Student: The target is a STAS/SEC14 domain-containing protein from Halobacteria: MSTRTTQTESVDGVPVECTAHDAFRVWDLRAWGGDVETLTAINEAWLDHHDEPGVVGTISVFPTDVIVDGELQSFISEGWNEAGEAAGLQYLAIVGSGLASRAVKQQMTVPDLTVEVFREVEPAVEWLDEQTA

The starting binder is a nanobody, numbered sequentially: QVQLVETGGGLVQAGGSLRLSCAASGNLSRIKIMGWFRQAPGKQRELVAAITRNGNTKYADSVKGRFTISRDNTKGSVYLQMNSLKPEDTAVYYCAAATFGFSERFVAYWGRGTQVTVSS

Predicted complex (target, then binder):
Amino acid sequence: MSTRTTQTESVDGVPVECTAHDAFRVWDLRAWGGDVETLTAINEAWLDHHDEPGVVGTISVFPTDVIVDGELQSFISEGWNEAGEAAGLQYLAIVGSGLASRAVKQQMTVPDLTVEVFREVEPAVEWLDEQTA
Amino acid sequence: QVQLVETGGGLVQAGGSLRLSCAASGNLSRIKIMGWFRQAPGKQRELVAAITRNGNTKYADSVKGRFTISRDNTKGSVYLQMNSLKPEDTAVYYCAAATFGFSERFVAYWGRGTQVTVSS
């Protein structure tokens, strides 16, 4: 753990937690079951939290058993690209070992965004600490 | 709840100009993106222009250089200056507001629309 102070909060109305670091936030989606309605609420909450000055990165921790069909894949890529562009996101770490993580990385088109995939959260936090130092 | 009310539509000759206004009211605290879509008869509704709270803009290719979107954050208003109008710009123009993304599927609130008709 490379940050001095962090706060983990449950995000109201959705089954996720958000942990704030100085320049990035960790979004734990492991309780998300893959439904579009919940992901819509998550995306709305995400942008609210990323409109703060100095927040330029995000870590998204994927559930291991989410099945990504074509409709869900399209929703994820369109939503994350649009929210990321609106927030001016510079760094995205996707934590997960499944095909969904690689598919999302392949579809990110936000200008000047750097996207990396990790198997575990701790290396992703270290990576973002280095990028945002 | 957010309410959006468009004004400024009407009939104009090709080559002319119109300025659309959208007044937003209600709880605007979560609105990060506002802008305009349009729908011509028998066509899909399409993005025209969008502006973020921090002033970033996006335009459809068909309107770049002719249309300018602007925003008054203190009033919660958004404007579309439409210059060099063409008959193909004829459509109902809708104000839209969003919390995270501005493709049609992600718009959170829509206005009722205002008709713009460009005669040759």
């Amino acid at each position: 753990m490379s940050t001095r102070t962090t706060q983990t909060e449950s995000v109201d109305g959705v089954p996720v937690e958000c942990t704030a670091h100085d320049a990035f936030r960790v979004w734990d989606l492991r309780a998300w079951g893959g439904d579009v309605e919940t992901l819509t609420a998550i995306n709305e909450a995400w942008l609210d939290h990323h409109d703060e000055p100095g927040v330029v990165g995000t870590i998204s921790v994927f559930p291991t058993d989410v099945i990504v069909d074509g409709e869900l894949q399209s929703f994820i890529s369109e939503g994350w690209n649009e929210a990321g562009e609106a927030a001016g996101l510079q760094y995205l770490a996707i934590v997960g070992s499944g095909l969904a993580s690689r598919a999302v990385k392949q579809q990110m088109t936000v200008p000047d965004l750097t996207v990396e995939v990790f198997r575990e959260v701790e290396p992703a936090v270290e990576w973002l600490d280095e990028q945002t130092a | 709840q957010v309410q959006l009310v468009e004004t400024g539509g009407g009939l104009v000759q090709a080559g002319g100009s119109l300025r659309l206004s959208c007044a937003a009211s209600g709880n605007l605290s979560r609105i990060k993106i506002m802008g305009w879509f349009r729908q011509a008869p028998g066509k899909q509704r399409e993005l025209v222009a969008a502006i973020t709270r921090n002033g970033n803009t996006k335009y459809a290719d068909s309107v770049k250089g002719r249309f300018t979107i602007s925003r008054d954050n203190t009033k919660g208003s958004v404007y579309l200056q439409m210059n060099s109008l063409k008959p193909e710009d004829t459509a109902v123009y809708y104000c839209a507001a969003a919390t995270f993304g501005f493709s049609e599927r992600f718009v959170a609130y829509w206005g009722r629309g205002t008709q713009v008709t460009v005669s040759s």

Tutor: All structures and binding effects here are computed predictions, not bench measurements.

Student: Round one puts aspartate in place of the binder's Ser103, a CDR3 residue whose backbone hydrogen-bonds to target Glu82. Is that bad news for binding?

Tutor: Yes, predicted binding suffers badly, and no reliable pose emerges. A negative charge beside Glu82 is probably repelled. The starting design remains the incumbent.

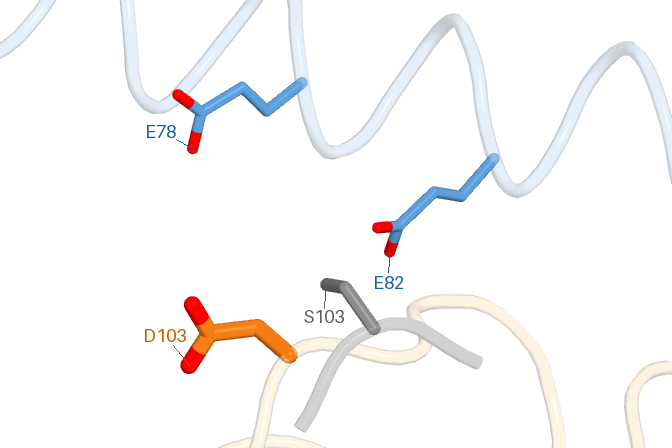
Aspartate in place of Ser103 near target Glu78 and Glu82, with the old side chain gray, the new one orange and target residues blue. Dashes in these pictures mark polar contacts in a single prediction; the discussion ignores those that don't recur across predictions.

Student: Take leucine in place of Ile33 in CDR1, with histidine in place of Phe100 in CDR3. Ile33 rests against target Ala86, and Phe100 against Thr40, Asn43 and Glu44. Is affinity expected to increase?

Tutor: No, a large decrease is expected, with no convincing placement of the binder. Histidine may be too polar there, but either mutation could be responsible. Both are dropped.

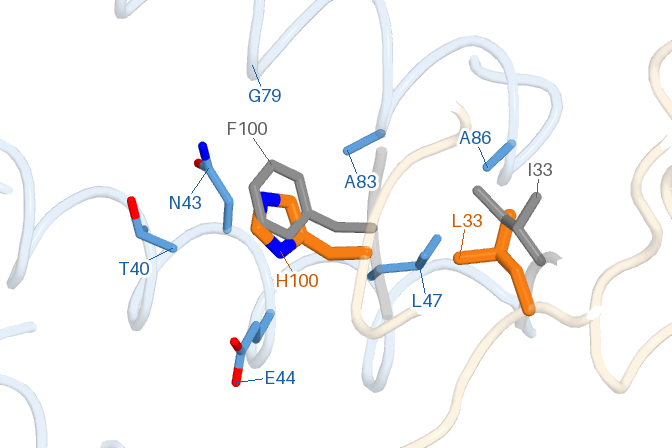
Leucine in place of Ile33 and histidine in place of Phe100, near target Asn43, Glu44 and Ala86.

Student: In CDR2, Asn54 makes no consistent target contact. Is alanine in its place enhancing, neutral or detrimental?

Tutor: Enhancing, by prediction, so this becomes the incumbent. Ala54 nestles against target Asp51 and hydrogen-bonds to it through the backbone, although binder Phe106 leaves target Gly79. A smaller side chain may let the loop approach more closely.

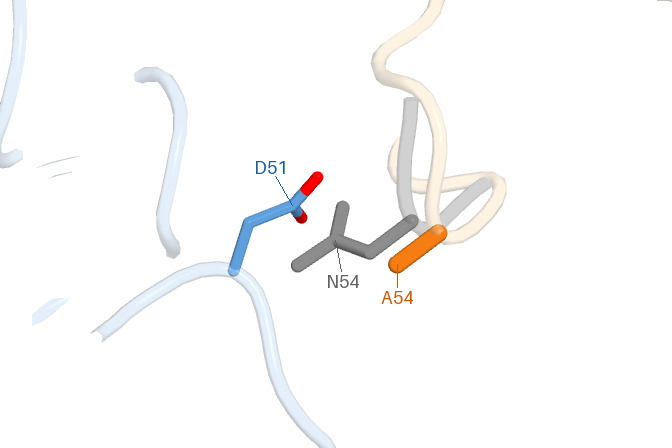
Alanine in place of Asn54 beside target Asp51, with the old binder overlaid on the new pose.

Student: Arg105 in CDR3 forms a salt bridge with target Glu78. Is isoleucine in its place predicted to strengthen or weaken binding?

Tutor: Predicted to weaken it, so we keep the incumbent. Isoleucine only grazes Glu78, and losing the charge pairing is the likely cost.

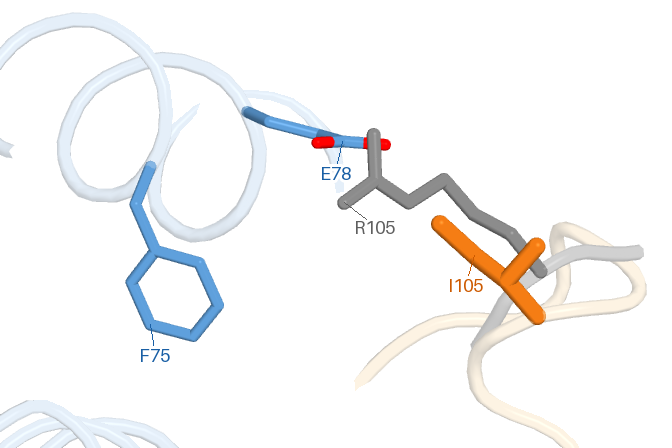
Isoleucine in place of Arg105 near target Phe75 and Glu78.

Student: The backbone of Arg53 in CDR2 hydrogen-bonds to target Asp51. With histidine in its place, would the complex be more or less stable?

Tutor: Less stable, as modelled, and the incumbent stays. Histidine hardly reaches Asp51, and binder Asn56 loses its bond to that residue too, though Phe106 regains target Gly79. Arginine's length and charge probably help seat the loop on this acidic patch.

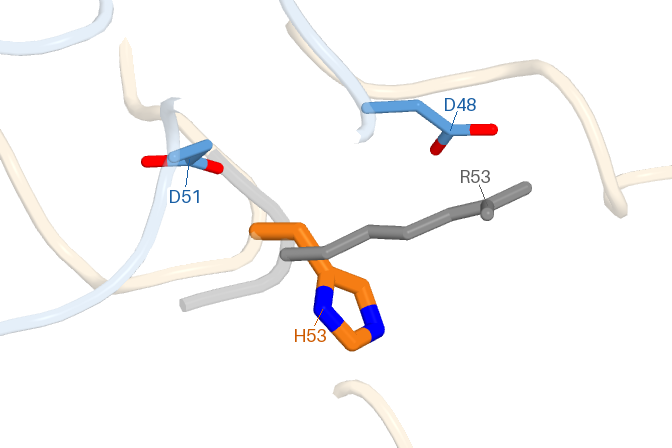
Histidine in place of Arg53 near target Asp48 and Asp51.

Student: Asn56, in the same loop, hydrogen-bonds to target Asp51. Can you tell me whether leucine in its place damages the interface?

Tutor: Yes, predicted binding suffers, so it is discarded. Leucine merely brushes target Glu85, and binder Thr52, Arg53 and Ala54 all lose their hydrogen bonds to Asp51. Contacts gained with target Ala86 and Gly79 apparently cannot compensate. A hydrogen-bonding side chain here seems to support the whole loop.

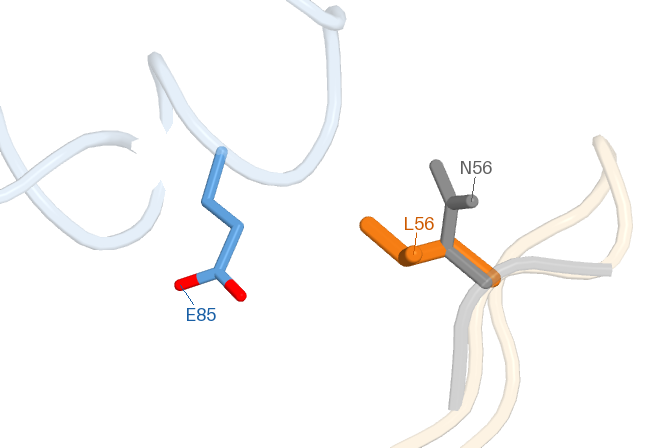
Leucine in place of Asn56 near target Glu85, with the old binder overlaid on the new pose.

Student: What about lysine in place of the binder's Arg105, which pairs with target Glu78? Bad news?

Tutor: No, very good news: predicted binding rises sharply, and lysine joins Ala54 in the incumbent. The Glu78 salt bridge survives, and binder Arg53 gains one with target Asp48. Lysine's slimmer tip may let the binder settle differently, though the contacts don't show how.

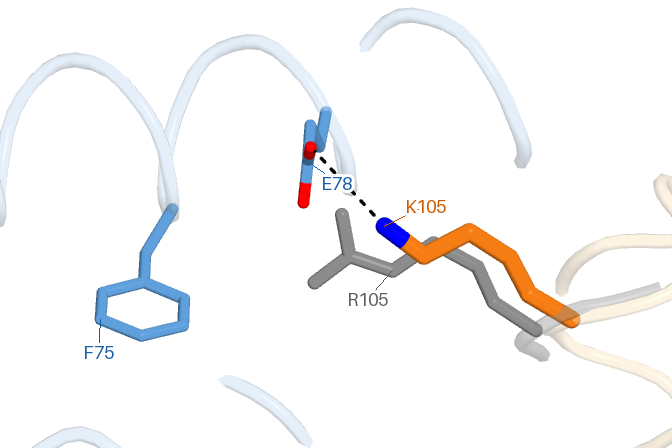
Lysine in place of Arg105 near target Phe75 and Glu78.

Student: Is lysine in place of the binder's Asn56, a hydrogen-bond partner of target Asp51, expected to raise affinity?

Tutor: No, little change is expected, so asparagine stays. Lysine hydrogen-bonds to the target backbone at His50, Asp51 and Ala87, and lies against the last two. Unlike leucine, it seems to exchange one workable polar arrangement for another.

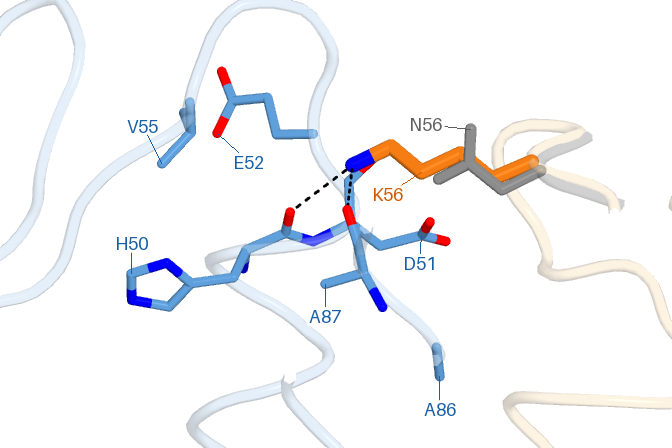
Lysine in place of Asn56 among target His50, Asp51 and Ala87.

Student: Now lysine in place of Arg30, which forms a salt bridge from CDR1 to target Glu44, plus serine in place of Asn56, bonded to target Asp51. How would you classify that pair?

Tutor: Strongly detrimental in the predictions, with no trustworthy pose, so neither is kept. Both side chains are shorter and might miss their partners, but their effects can't be separated.

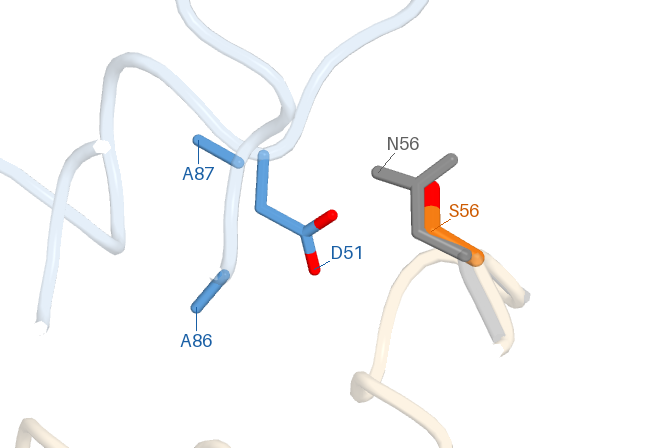
Serine in place of Asn56 near target Asp51, Ala86 and Ala87, with the variant overlaid on the earlier design's pose.

Student: The binder's Ala54 sits against target Asp51 and bonds to it through the backbone. Would arginine in its place strengthen or weaken binding?

Tutor: It is predicted to weaken it greatly, so alanine remains. Arginine bonds to the backbone of target Ala87 instead. Binder Thr52 and Arg53 lose contacts with Asp51, and Arg53 loses its bridge to target Asp48. Despite the attractive charge, bulk probably displaces the loop, consistent with alanine beating asparagine.

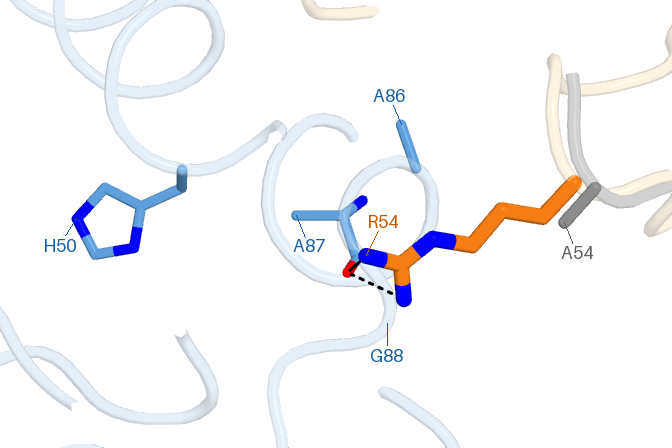
Arginine in place of Ala54 near target His50, Ala86 and Ala87, with the old binder overlaid on the new pose.

Student: Binder Ser103 now hydrogen-bonds to target Glu82 through both backbone and side chain. Would alanine in its place make the complex more or less stable?

Tutor: Less stable, the predictions say, so serine stays. Alanine touches Glu82 and keeps the backbone bond, while binder Asn56 gains a bond to the backbone of target Ala86. The missing hydroxyl likely explains the decline. Together with the aspartate result, this suggests Glu82 prefers an uncharged hydrogen-bond donor.

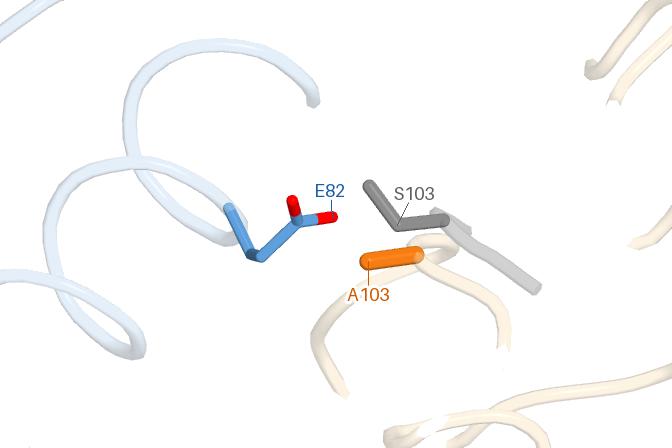
Alanine in place of Ser103 beside target Glu82.

Student: The binder's Phe100 now lies against target Asn43, Glu44, Gly79 and Glu82. Does tryptophan in place of Phe100 damage the interface?

Tutor: Yes, predicted binding suffers heavily, and the incumbent stands. Tryptophan keeps those neighbors and adds target Thr40, but binder Arg53 loses its bridge to target Asp48. The larger ring may wedge the partners apart.

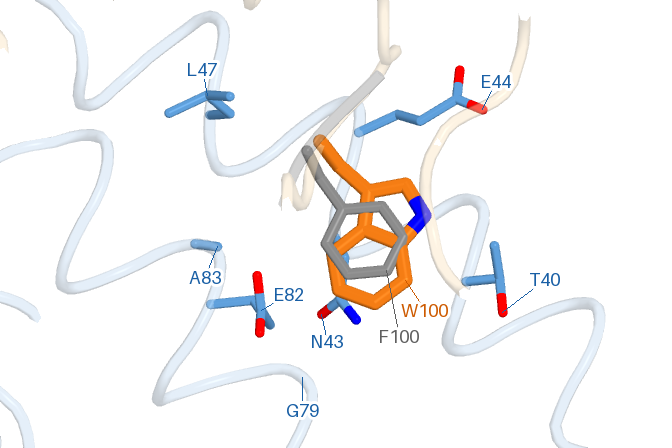
Tryptophan in place of Phe100 among target Thr40, Asn43, Glu44, Gly79 and Glu82.

Student: Consider tyrosine in place of Lys32 in CDR1, and arginine in place of Phe106 in CDR3. Lys32 touches target Leu47 and forms a salt bridge with Asp48, while Phe106 leans on target Glu78 and Glu82. Is that bad news?

Tutor: Yes, predicted binding falls steeply and the pose becomes uncertain, so both are dropped. One mutation removes a charge partner and the other an aromatic surface. Either loss might be responsible.

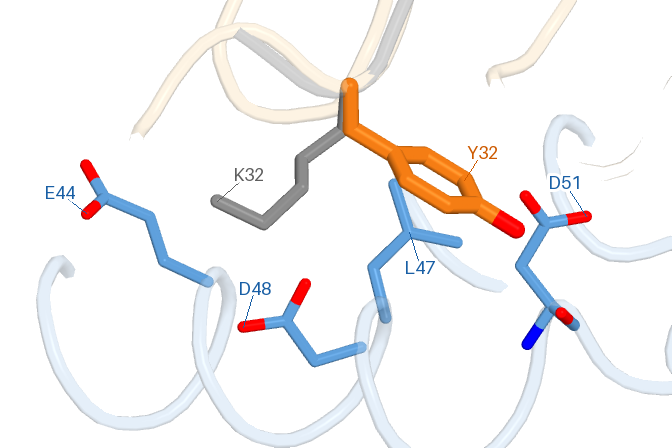
Tyrosine in place of Lys32 near target Leu47 and Asp48, with the variant overlaid on the earlier design's pose.

Student: The binder's Ile33 now touches target Leu47 and Ala86. Is valine in its place expected to increase affinity?

Tutor: No, a decrease is expected, so isoleucine stays. Valine scarcely reaches Leu47. Binder Asn56, Phe100 and Phe102 pick up contacts with target Ala86, Leu47 and Glu85 respectively, but the shorter side chain probably leaves a hydrophobic spot underfilled.

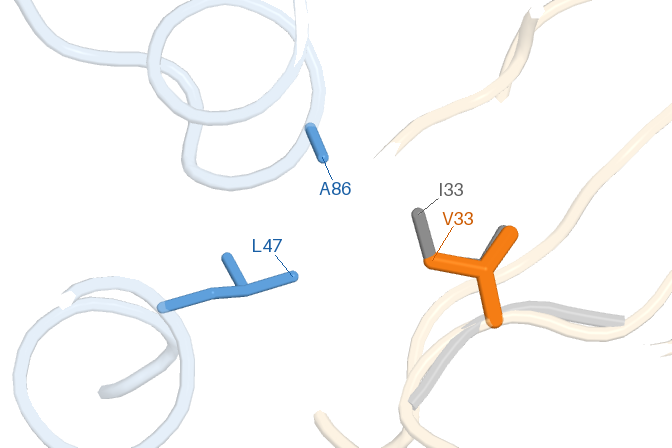
Valine in place of Ile33 near target Leu47 and Ala86.

Student: Take arginine in place of the binder's Lys32, which meets target Leu47 and Asp48, with leucine in place of its Phe100, which meets target Asn43, Glu44, Gly79 and Glu82. Enhancing, neutral or detrimental?

Tutor: Predicted to be enhancing, and both enter the incumbent. Arg32 forms salt bridges with both Glu44 and Asp48, bonds to Glu44's backbone and still touches Leu47. Leu100 trades Glu82 for target Leu47 and Ala83. Elsewhere in the binder, Phe102 gains contact with target Glu85 and Ala86, and Asn56 bonds to Ala86's backbone, while Ile33 leaves Leu47 and Thr99 leaves Glu44. Arginine's broad tip may span the two acids, and leucine may fit better between the helices, but neither can be credited alone.

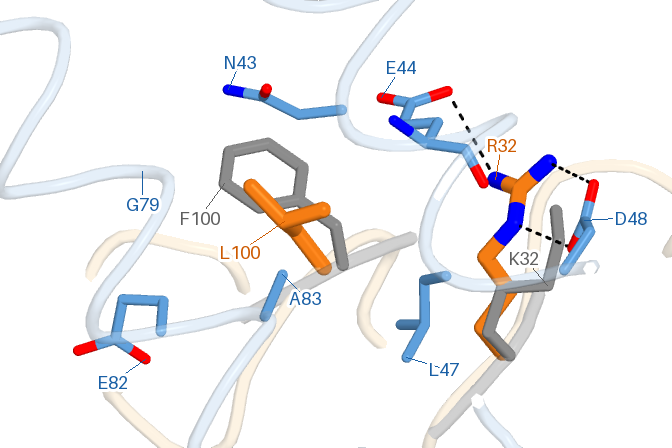
Arginine in place of Lys32 and leucine in place of Phe100, near target Glu44, Leu47, Asp48 and Ala83.

Student: Which design is best overall?

Tutor: That one, carrying Arg32, Ala54, Leu100 and Lys105. It has a confidently modelled interface and far better predicted binding than the start: QVQLVETGGGLVQAGGSLRLSCAASGNLSRIRIMGWFRQAPGKQRELVAAITRAGNTKYADSVKGRFTISRDNTKGSVYLQMNSLKPEDTAVYYCAAATLGFSEKFVAYWGRGTQVTVSS

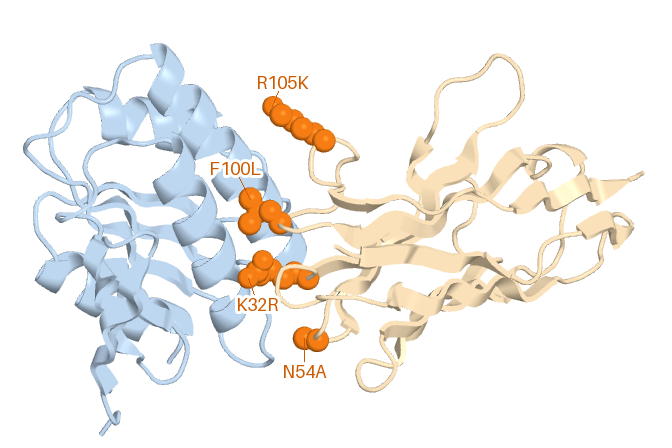
The final complex, with the target pale blue, the binder pale orange and side chains differing from the start as orange spheres.

Student: So what does this target want from a binder?

Tutor: The predictions favor well-placed positive charges against its acidic helices. Binder Arg30 and Arg32 engage target Glu44, Arg32 and Arg53 engage Asp48, Lys58 meets Glu85, and position 105 meets Glu78, preferably with lysine.

Around target Asp51, they favor an intact CDR2 network: Thr52, Arg53, a small residue at 54, and asparagine or lysine at 56. Target Glu82 suits the binder's Ser103 hydroxyl, the backbones of 102 and 103, and packing from Phe106. Moderate hydrophobic side chains fit at binder positions 33 and 100, with isoleucine beating valine at 33, and leucine succeeding at 100 alongside Arg32.

They disfavor aspartate at 103, excess bulk at 54 or 100, histidine at 53, and nonpolar replacements at 56, 103 or 105. Extra contacts or charges seem of little use when they disturb the bonds to Asp48 and Asp51.